Side-chain edits in a minibinder directed at aspartate racemase

The starting design was a 68-residue minibinder, modelled with two helices lying against an aspartate racemase from Bacillota. Every structure and outcome described here came from computational prediction, and none was measured.

Target sequence: MSKKIGILGGMGPMATADLFAEIVRNTPAKTDQEHIHIIVDNYPQIPPRVPAILQGTESPLPMLVESAQRLEAAGADFIIIACNTAHFWLDKIQKTVKVPIHSMIKYTATYIQRHYSYFSGKMLLLASSATIQTNLYQKDFYSLGLNLCLPREQDQEIIELAIKKVKEGYAETNDFIQQLSTILNRYEMEEGIVACIGGCTEIPLLFPYLKTDIAKINPTQLLAIMAVEQAKGIILTNKYPSPKSISGNVS

Starting binder sequence: GYSPEERRALAQYRKRNYRQDVIAAARRLRRALRDATGGADSERELADARIALRFAIAFYENFSRRYP

Folding the sequences together gives this model.
Amino acid sequence: MSKKIGILGGMGPMATADLFAEIVRNTPAKTDQEHIHIIVDNYPQIPPRVPAILQGTESPLPMLVESAQRLEAAGADFIIIACNTAHFWLDKIQKTVKVPIHSMIKYTATYIQRHYSYFSGKMLLLASSATIQTNLYQKDFYSLGLNLCLPREQDQEIIELAIKKVKEGYAETNDFIQQLSTILNRYEMEEGIVACIGGCTEIPLLFPYLKTDIAKINPTQLLAIMAVEQAKGIILTNKYPSPKSISGNVS
Amino acid sequence: GYSPEERRALAQYRKRNYRQDVIAAARRLRRALRDATGGADSERELADARIALRFAIAFYENFSRRYP
């Protein structure tokens, strides 16, 4: 019997919808009844995460805990969080529920370790400044001995602006697509990166439109694959990103 | 910035690194095949080595198309 997935979401709602769709898309099922029981708490009233971390505004933690407890009470066997920045509170949320909360960030690092750890190249982290300043990716990457490249200040400013435009509804028409593409190509040549990581859930929404063939790692997609594997007790070897299925089209 | 000559030299250097990564991934797969026992840990390593080789080949081919 498949385990039930709880999605702690609403940060933003489109990222939550994307994670849900990725789980469905990656579930091997010939009938509706072979799909996974998923409980989604799409809770957009959770206070903004970035200002709470950087400026000390209203903490999202009480509502994150409320949402996790609601998912557990509804029968979720494990919880996943559809927001990179919210992982800042993961350990505190975990203490309030008995079901495991699986980290998107830790799983992304484990995936990279398993497939890329002996490569000489680095991975460029595309994320909010709050995610970078709190070491959310760095902690898990460095503990596994992995290389992680962080954008220089001027490039980080462009990444922040691109994220903001995605949150405003501009993915294909994002004014910063060309500048991001130039940044990625420059880092491949000059810094020796082999891939970039969409470490903010809005960044993978830009991946289809970027003018670069550098490999693009989508933590939301990896989390969805892991969630299916955990719920079904299977290994999805054919569902892991391959050279042909990565949005960066590495074949 | 880099001159056109410097960019070409960097491209050849990057291509060589990608090629070395293919060689390393191939050696990993050969070792995994040699050491295969059928147990869960060896089957995981075999699957991972195959995936790593596919990525290394794709990275090399993709970069080589841009910089022959």

The binder's first helix ran from target Glu188 and Met189 to target Tyr118 and Phe119. The second returned from target Arg114 and His115, past target Tyr116 and Pro243, to end near Glu188 again. Each variant was made from and compared with the best design so far, called the template, and its edits were carried forward only if they improved on it.

The first variant changed alanine 58 to isoleucine in the second helix, where the alanine rested on target Pro243. The edit was predicted to be neutral and was not kept. Isoleucine touched target Ile246 instead, while binder Phe59 lost target Val194, suggesting an exchange of contacts with no net gain.

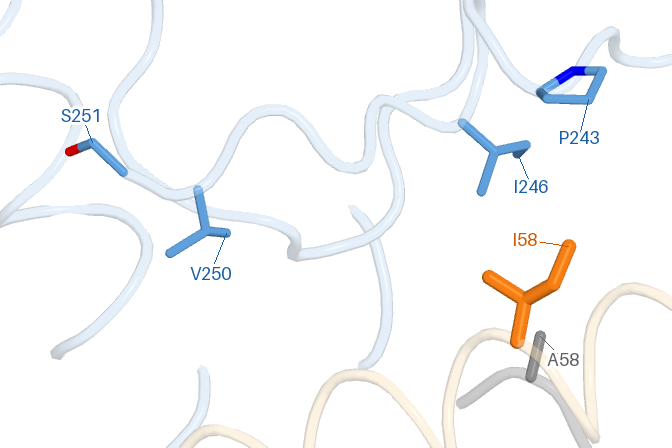
Alanine 58 to isoleucine, with the old side chain gray, the new one orange and target residues, including Pro243 and Ile246, blue. Dashes in these pictures mark polar contacts in a single prediction; the description keeps to bonds found in a majority of the models.

Aspartate 48 to alanine replaced a second-helix residue that formed a salt bridge with target Arg114 and a hydrogen bond with target His115. The predicted effect was negative. No reliable pose emerged, plausibly because a methyl group can supply neither polar interaction.

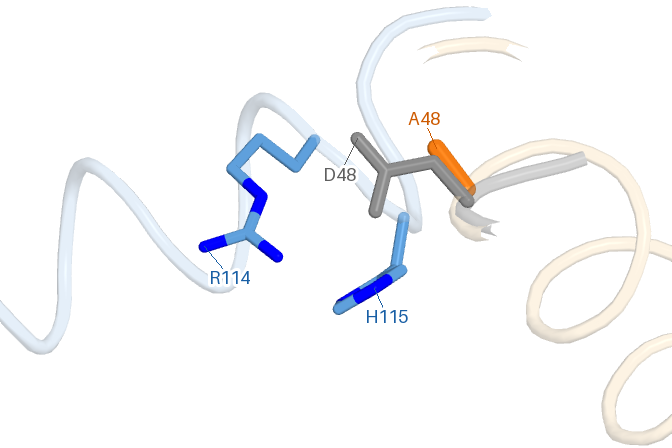
Aspartate 48 to alanine, overlaid on the template's pose beside target Arg114 and His115.

The next variant combined tyrosine 2 to glutamine, aspartate 48 to isoleucine and phenylalanine 63 to tyrosine. On the target, the loop tyrosine had touched Glu190, the aspartate Arg114 and His115, and the second-helix phenylalanine Glu188 and Met189. Together the edits were predicted to be strongly deleterious, and the binder could not be placed with confidence. Losing the carboxylate again probably contributed, although its share could not be separated.

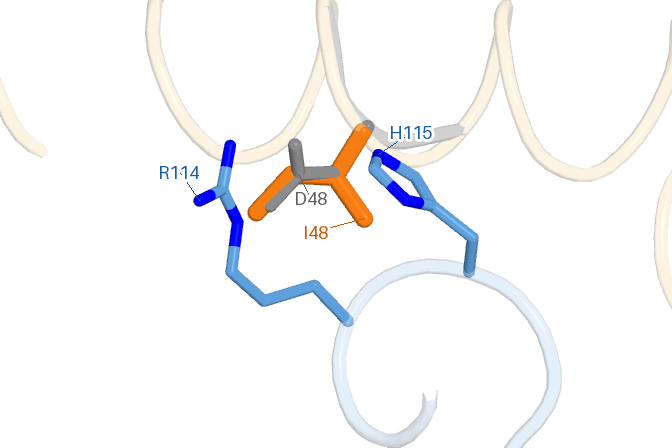
Aspartate 48 to isoleucine, overlaid on the template's pose beside target Arg114 and His115.

Arginine 44 to asparagine altered a second-helix residue that lay against target Ile235, close to the like charge of target Arg114. This was expected to reduce affinity greatly, and the binding geometry became uncertain. The long side chain may have been worth more than any repulsion cost, but its contacts did not explain so large a loss.

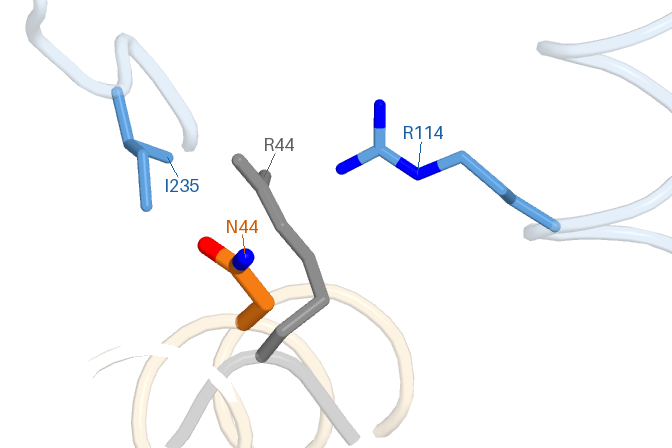
Arginine 44 to asparagine, with target Arg114 and Ile235.

In the first helix, alanine 25 to serine added a hydroxyl to a side chain that touched target Tyr118. The edit was predicted to be beneficial, and the variant became the template. Serine only grazed target Phe119, but binder Asp21 gained hydrogen bonding to target Ser120 and binder Phe55 reached Phe119. Binder Ala24 and Phe59 lost their packing against target Tyr118 and Val194, respectively. The benefit may therefore have come from a small resettling of the interface.

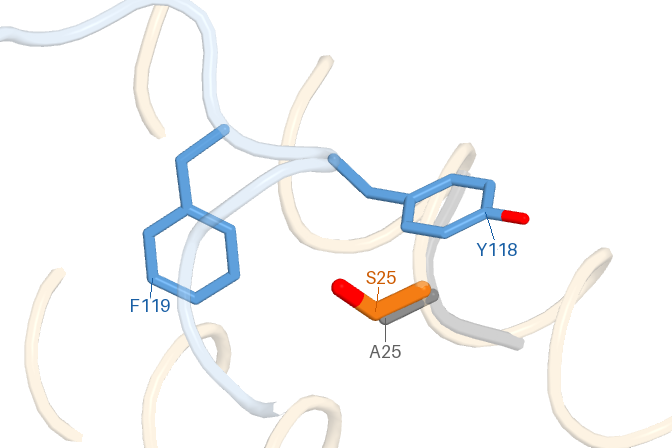
Alanine 25 to serine, with target Tyr118 and Phe119.

Alanine 52 to histidine enlarged a second-helix residue that sat against target His115. It was predicted to be harmful. Histidine reached target Tyr118 and Phe119, and some packing appeared farther along the helix, but binder Asp48 lost its hold on His115 and binder Arg28 its hydrogen bond to the backbone of target Arg114. The ring seemed to make room at the expense of these polar contacts.

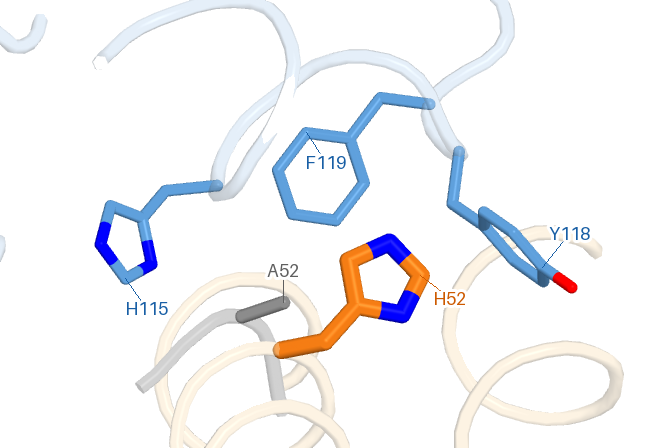
Alanine 52 to histidine, with target His115, Tyr118 and Phe119.

Aspartate 21 to phenylalanine, arginine 44 to tyrosine and phenylalanine 55 to tryptophan were tried together. The aspartate had bonded to target Ser120, the arginine had touched target Arg114, and the phenylalanine had sat among target His115, Tyr116, Phe119 and Pro243. The predicted effect was strongly negative, with no dependable pose. Lost hydrogen bonds or crowding by larger rings could have been responsible.

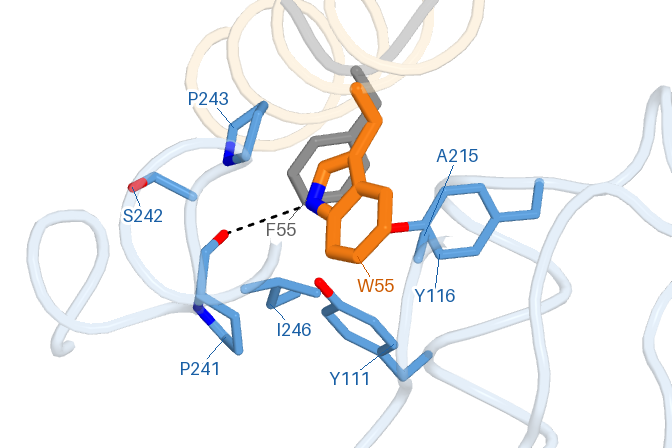
Phenylalanine 55 to tryptophan, with target residues including Tyr111, Tyr116 and Pro243.

Aspartate 48 to glutamate lengthened the partner of target Arg114 and His115 by one methylene while keeping its charge. The edit was predicted to be very harmful, leaving the complex poorly defined. Taken with the alanine variant, this suggested that the site needed a carboxylate at a particular distance from the helix.

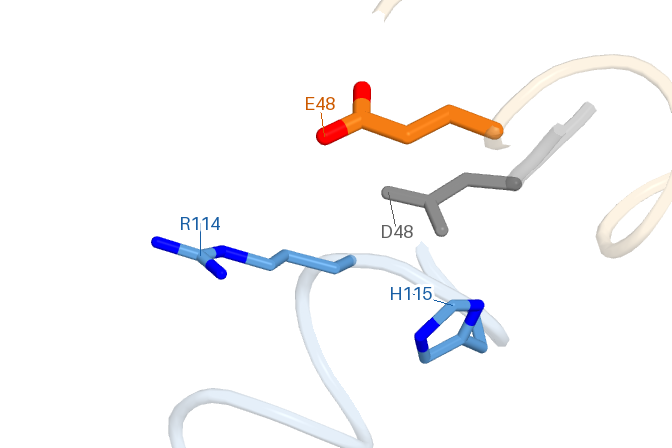
Aspartate 48 to glutamate, with target Arg114 and His115.

Phenylalanine 55 to lysine replaced the ring midway along the second helix that touched target Tyr116, Phe119, Pro243 and their neighbours. A large reduction in affinity was expected, and no convincing pose was found. Burying a charged amine in this largely nonpolar patch would probably cost hydration with little in return.

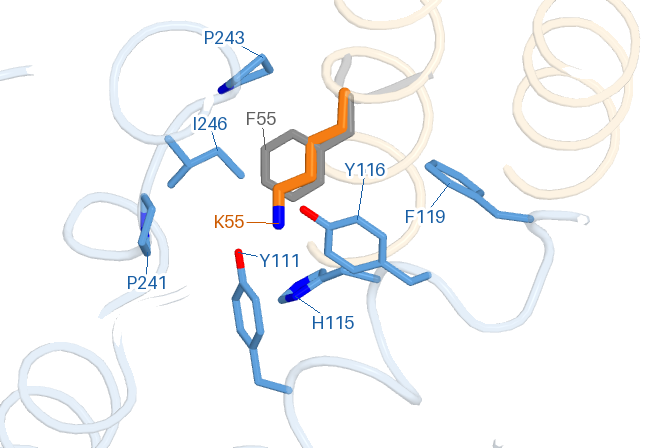
Phenylalanine 55 to lysine, overlaid on the template's pose near target Tyr116, Phe119 and Pro243.

Early in the first helix, arginine 7 to phenylalanine changed a residue that only brushed target Met189. This was predicted to be helpful and was carried forward. The ring settled against Met189, and binder Tyr18 gained packing against target Glu188. Methionine's flexible, sulfur-containing side chain pairs well with aromatic rings, which likely explained the gain.

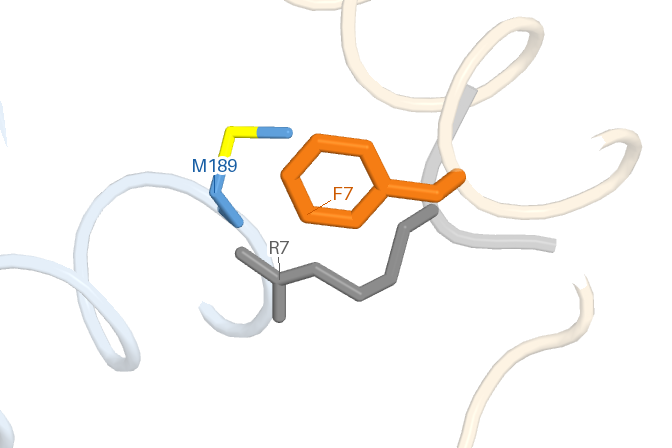
Arginine 7 to phenylalanine, with target Met189.

Phenylalanine 59 to leucine altered a second-helix residue surrounded by target Tyr116, Phe119, Val194, Ala215 and Pro243. The edit was expected to enhance affinity, and it entered the template. Leucine gave up Tyr116 and Val194 but added target Ile214, while binder Phe55 lost Phe119. A smaller, branched side chain may have fitted more comfortably, though the contacts alone did not show why.

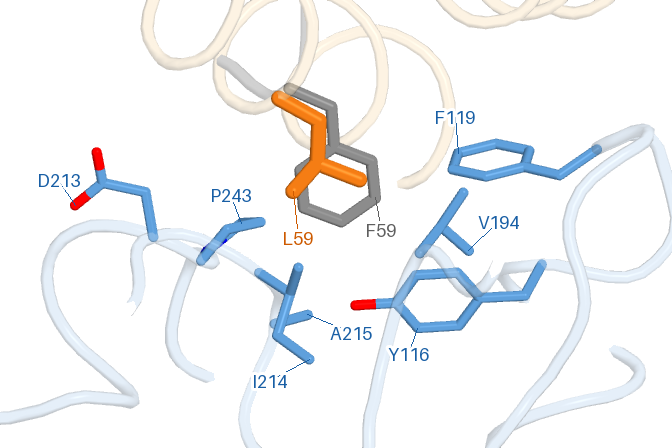
Phenylalanine 59 to leucine, with target residues including Phe119, Ile214, Ala215 and Pro243.

Another variant joined serine 25 to threonine, phenylalanine 55 to isoleucine and alanine 58 to threonine. The serine had skimmed target Phe119, the phenylalanine had touched target His115, Tyr116 and Pro241 through Pro243, and the alanine had also met Pro243. The predicted effect was positive, so all three were kept. Binder Thr25 now lay against Phe119, Ile55 against Tyr116, Phe119 and Pro243, and Thr58 against Pro243 and target Lys244. Binder Arg44 gained a salt bridge to target Glu229 and binder Asn62 a hydrogen bond to the backbone of target Ile246, while binder Leu59 lost Phe119. Compact, branched residues may have let the target's loop sit closer, but no single edit could be credited.

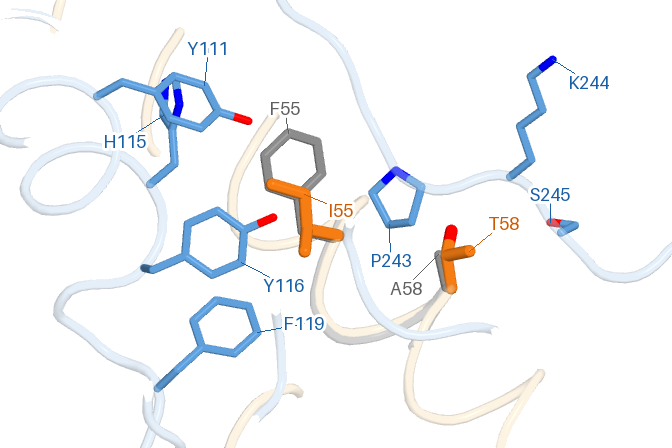
Phenylalanine 55 to isoleucine and alanine 58 to threonine, with target residues including Tyr116, Phe119, Pro243 and Lys244.

Phenylalanine 63 to aspartate put an acid where the ring had rested on target Glu188 and Met189. It was predicted to be highly deleterious, and the binder's position was left unresolved. Repulsion from Glu188 and the cost of shielding a charge from water were likely causes.

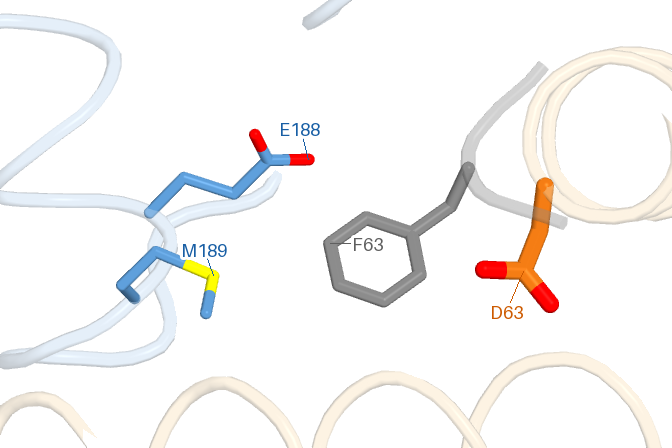
Phenylalanine 63 to aspartate, overlaid on the template's pose beside target Glu188 and Met189.

Phenylalanine 7 to alanine, tyrosine 18 to alanine and phenylalanine 63 to asparagine changed three rings that between them covered target Glu188, Met189 and Val194, with the tyrosine also hydrogen-bonded to Glu188. The combination was expected to reduce affinity sharply and gave no trustworthy pose. It probably stripped too much packing from one patch.

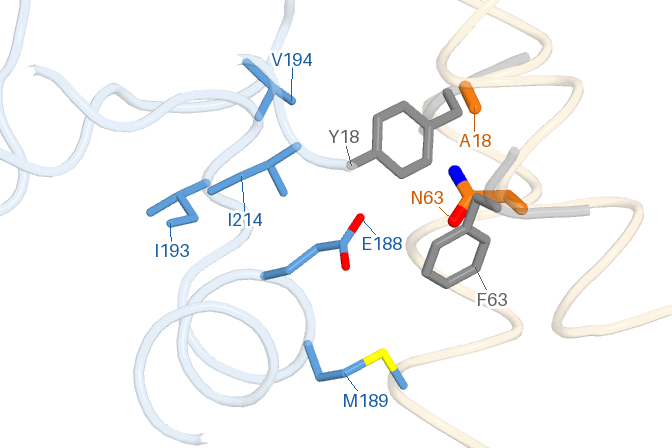
Tyrosine 18 to alanine and phenylalanine 63 to asparagine, overlaid on the template's pose near target Glu188, Met189 and Val194.

Phenylalanine 63 to isoleucine exchanged the ring on target Glu188 and Met189 for an aliphatic group. The edit was predicted to be harmless, and the template stayed as it was. Isoleucine made only marginal contact with Glu188, which implied that the ring's packing was dispensable and that aspartate had suffered mainly from its charge.

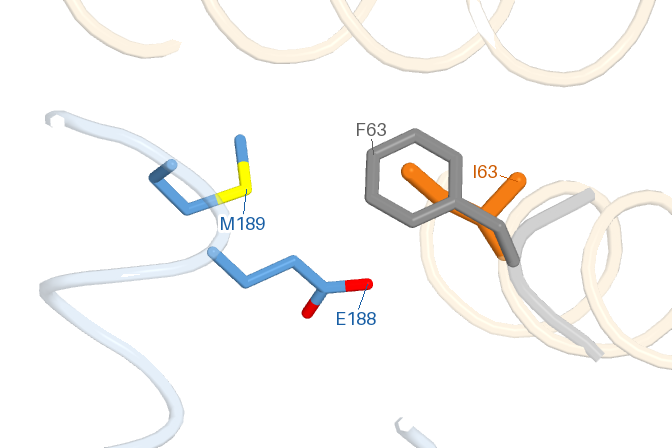
Phenylalanine 63 to isoleucine, with target Glu188 and Met189.

Alanine 24 to valine enlarged a first-helix residue that just reached target Tyr118. The predicted effect was neutral, and the edit was not retained. Valine made fuller contact with Tyr118, but extra packing there apparently added little.

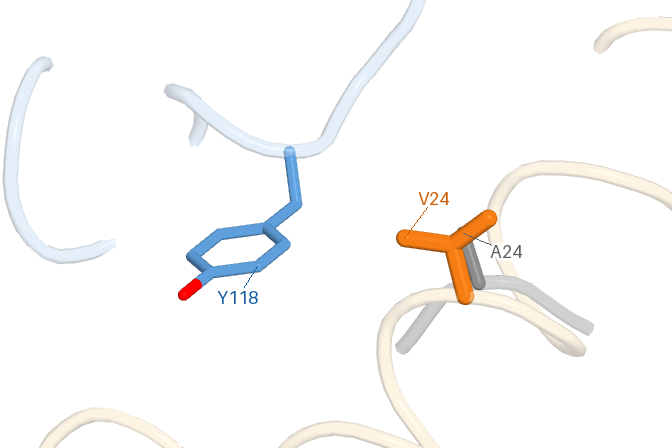
Alanine 24 to valine, with target Tyr118.

Alanine 11 to arginine, arginine 14 to lysine and arginine 28 to proline all fell in the first helix. Binder Ala11 had lightly touched target Met189, Arg14 had hydrogen-bonded to the target backbone from Glu188 to Glu190, and Arg28 had bonded to the backbone of target Arg114 while touching target Tyr118. The variant was predicted to be deleterious. The new arginine met Met189 as binder Leu10 lost it, the lysine bonded instead to the backbone of target Ile193, and the proline kept only Tyr118. Lysine cannot reproduce arginine's spread of hydrogen bonds, and proline tends to disturb helices, so either may have contributed.

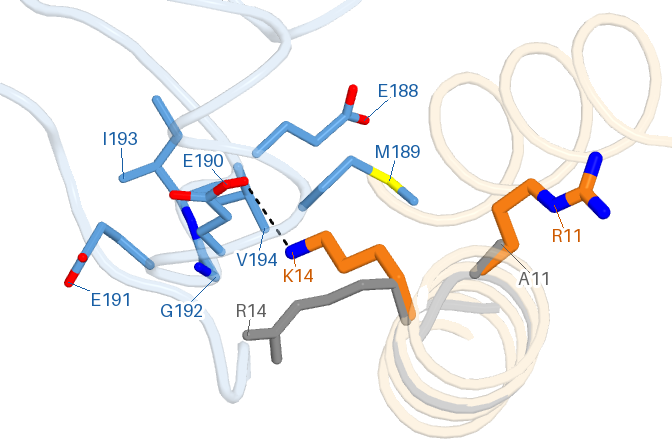
Arginine 14 to lysine and alanine 11 to arginine, with target Glu188 through Val194.

The best design overall differed from the start by carrying Phe7, Thr25, Ile55, Thr58 and Leu59. Its interface was modelled with confidence, and together its edits were predicted to be strongly beneficial.

Final binder sequence: GYSPEEFRALAQYRKRNYRQDVIATARRLRRALRDATGGADSERELADARIALRIAITLYENFSRRYP

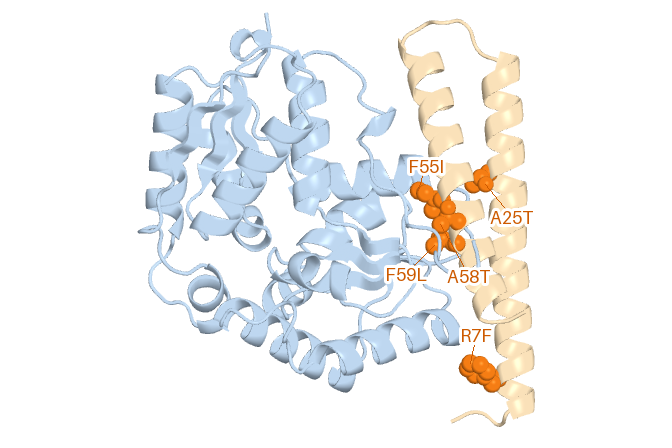
The final complex, with the target pale blue, the binder pale orange and side chains that differ from the start as orange spheres.

The predictions favored a binder that combined precise polar contacts with well-fitted nonpolar packing. Facing target Arg114 and His115, they favored aspartate at binder position 48, arginine at 44 and a small residue at 52. Across target Tyr116, Phe119 and Pro243, they favored leucine at 59 and, as a set, isoleucine at 55 with threonines at 25 and 58. Around target Glu188 and Met189, they favored phenylalanine at 7 and a nonpolar residue at 63. Binder Arg14, Tyr18, Asp21 and Arg28 supplied hydrogen bonds that appeared worth keeping, although these residues were edited only in combinations. The changes to avoid, as modelled, were removing or lengthening the acid at 48, replacing the arginine at 44 with asparagine, adding a ring at 52, putting charge at 55 or 63, and removing several rings from one patch at once.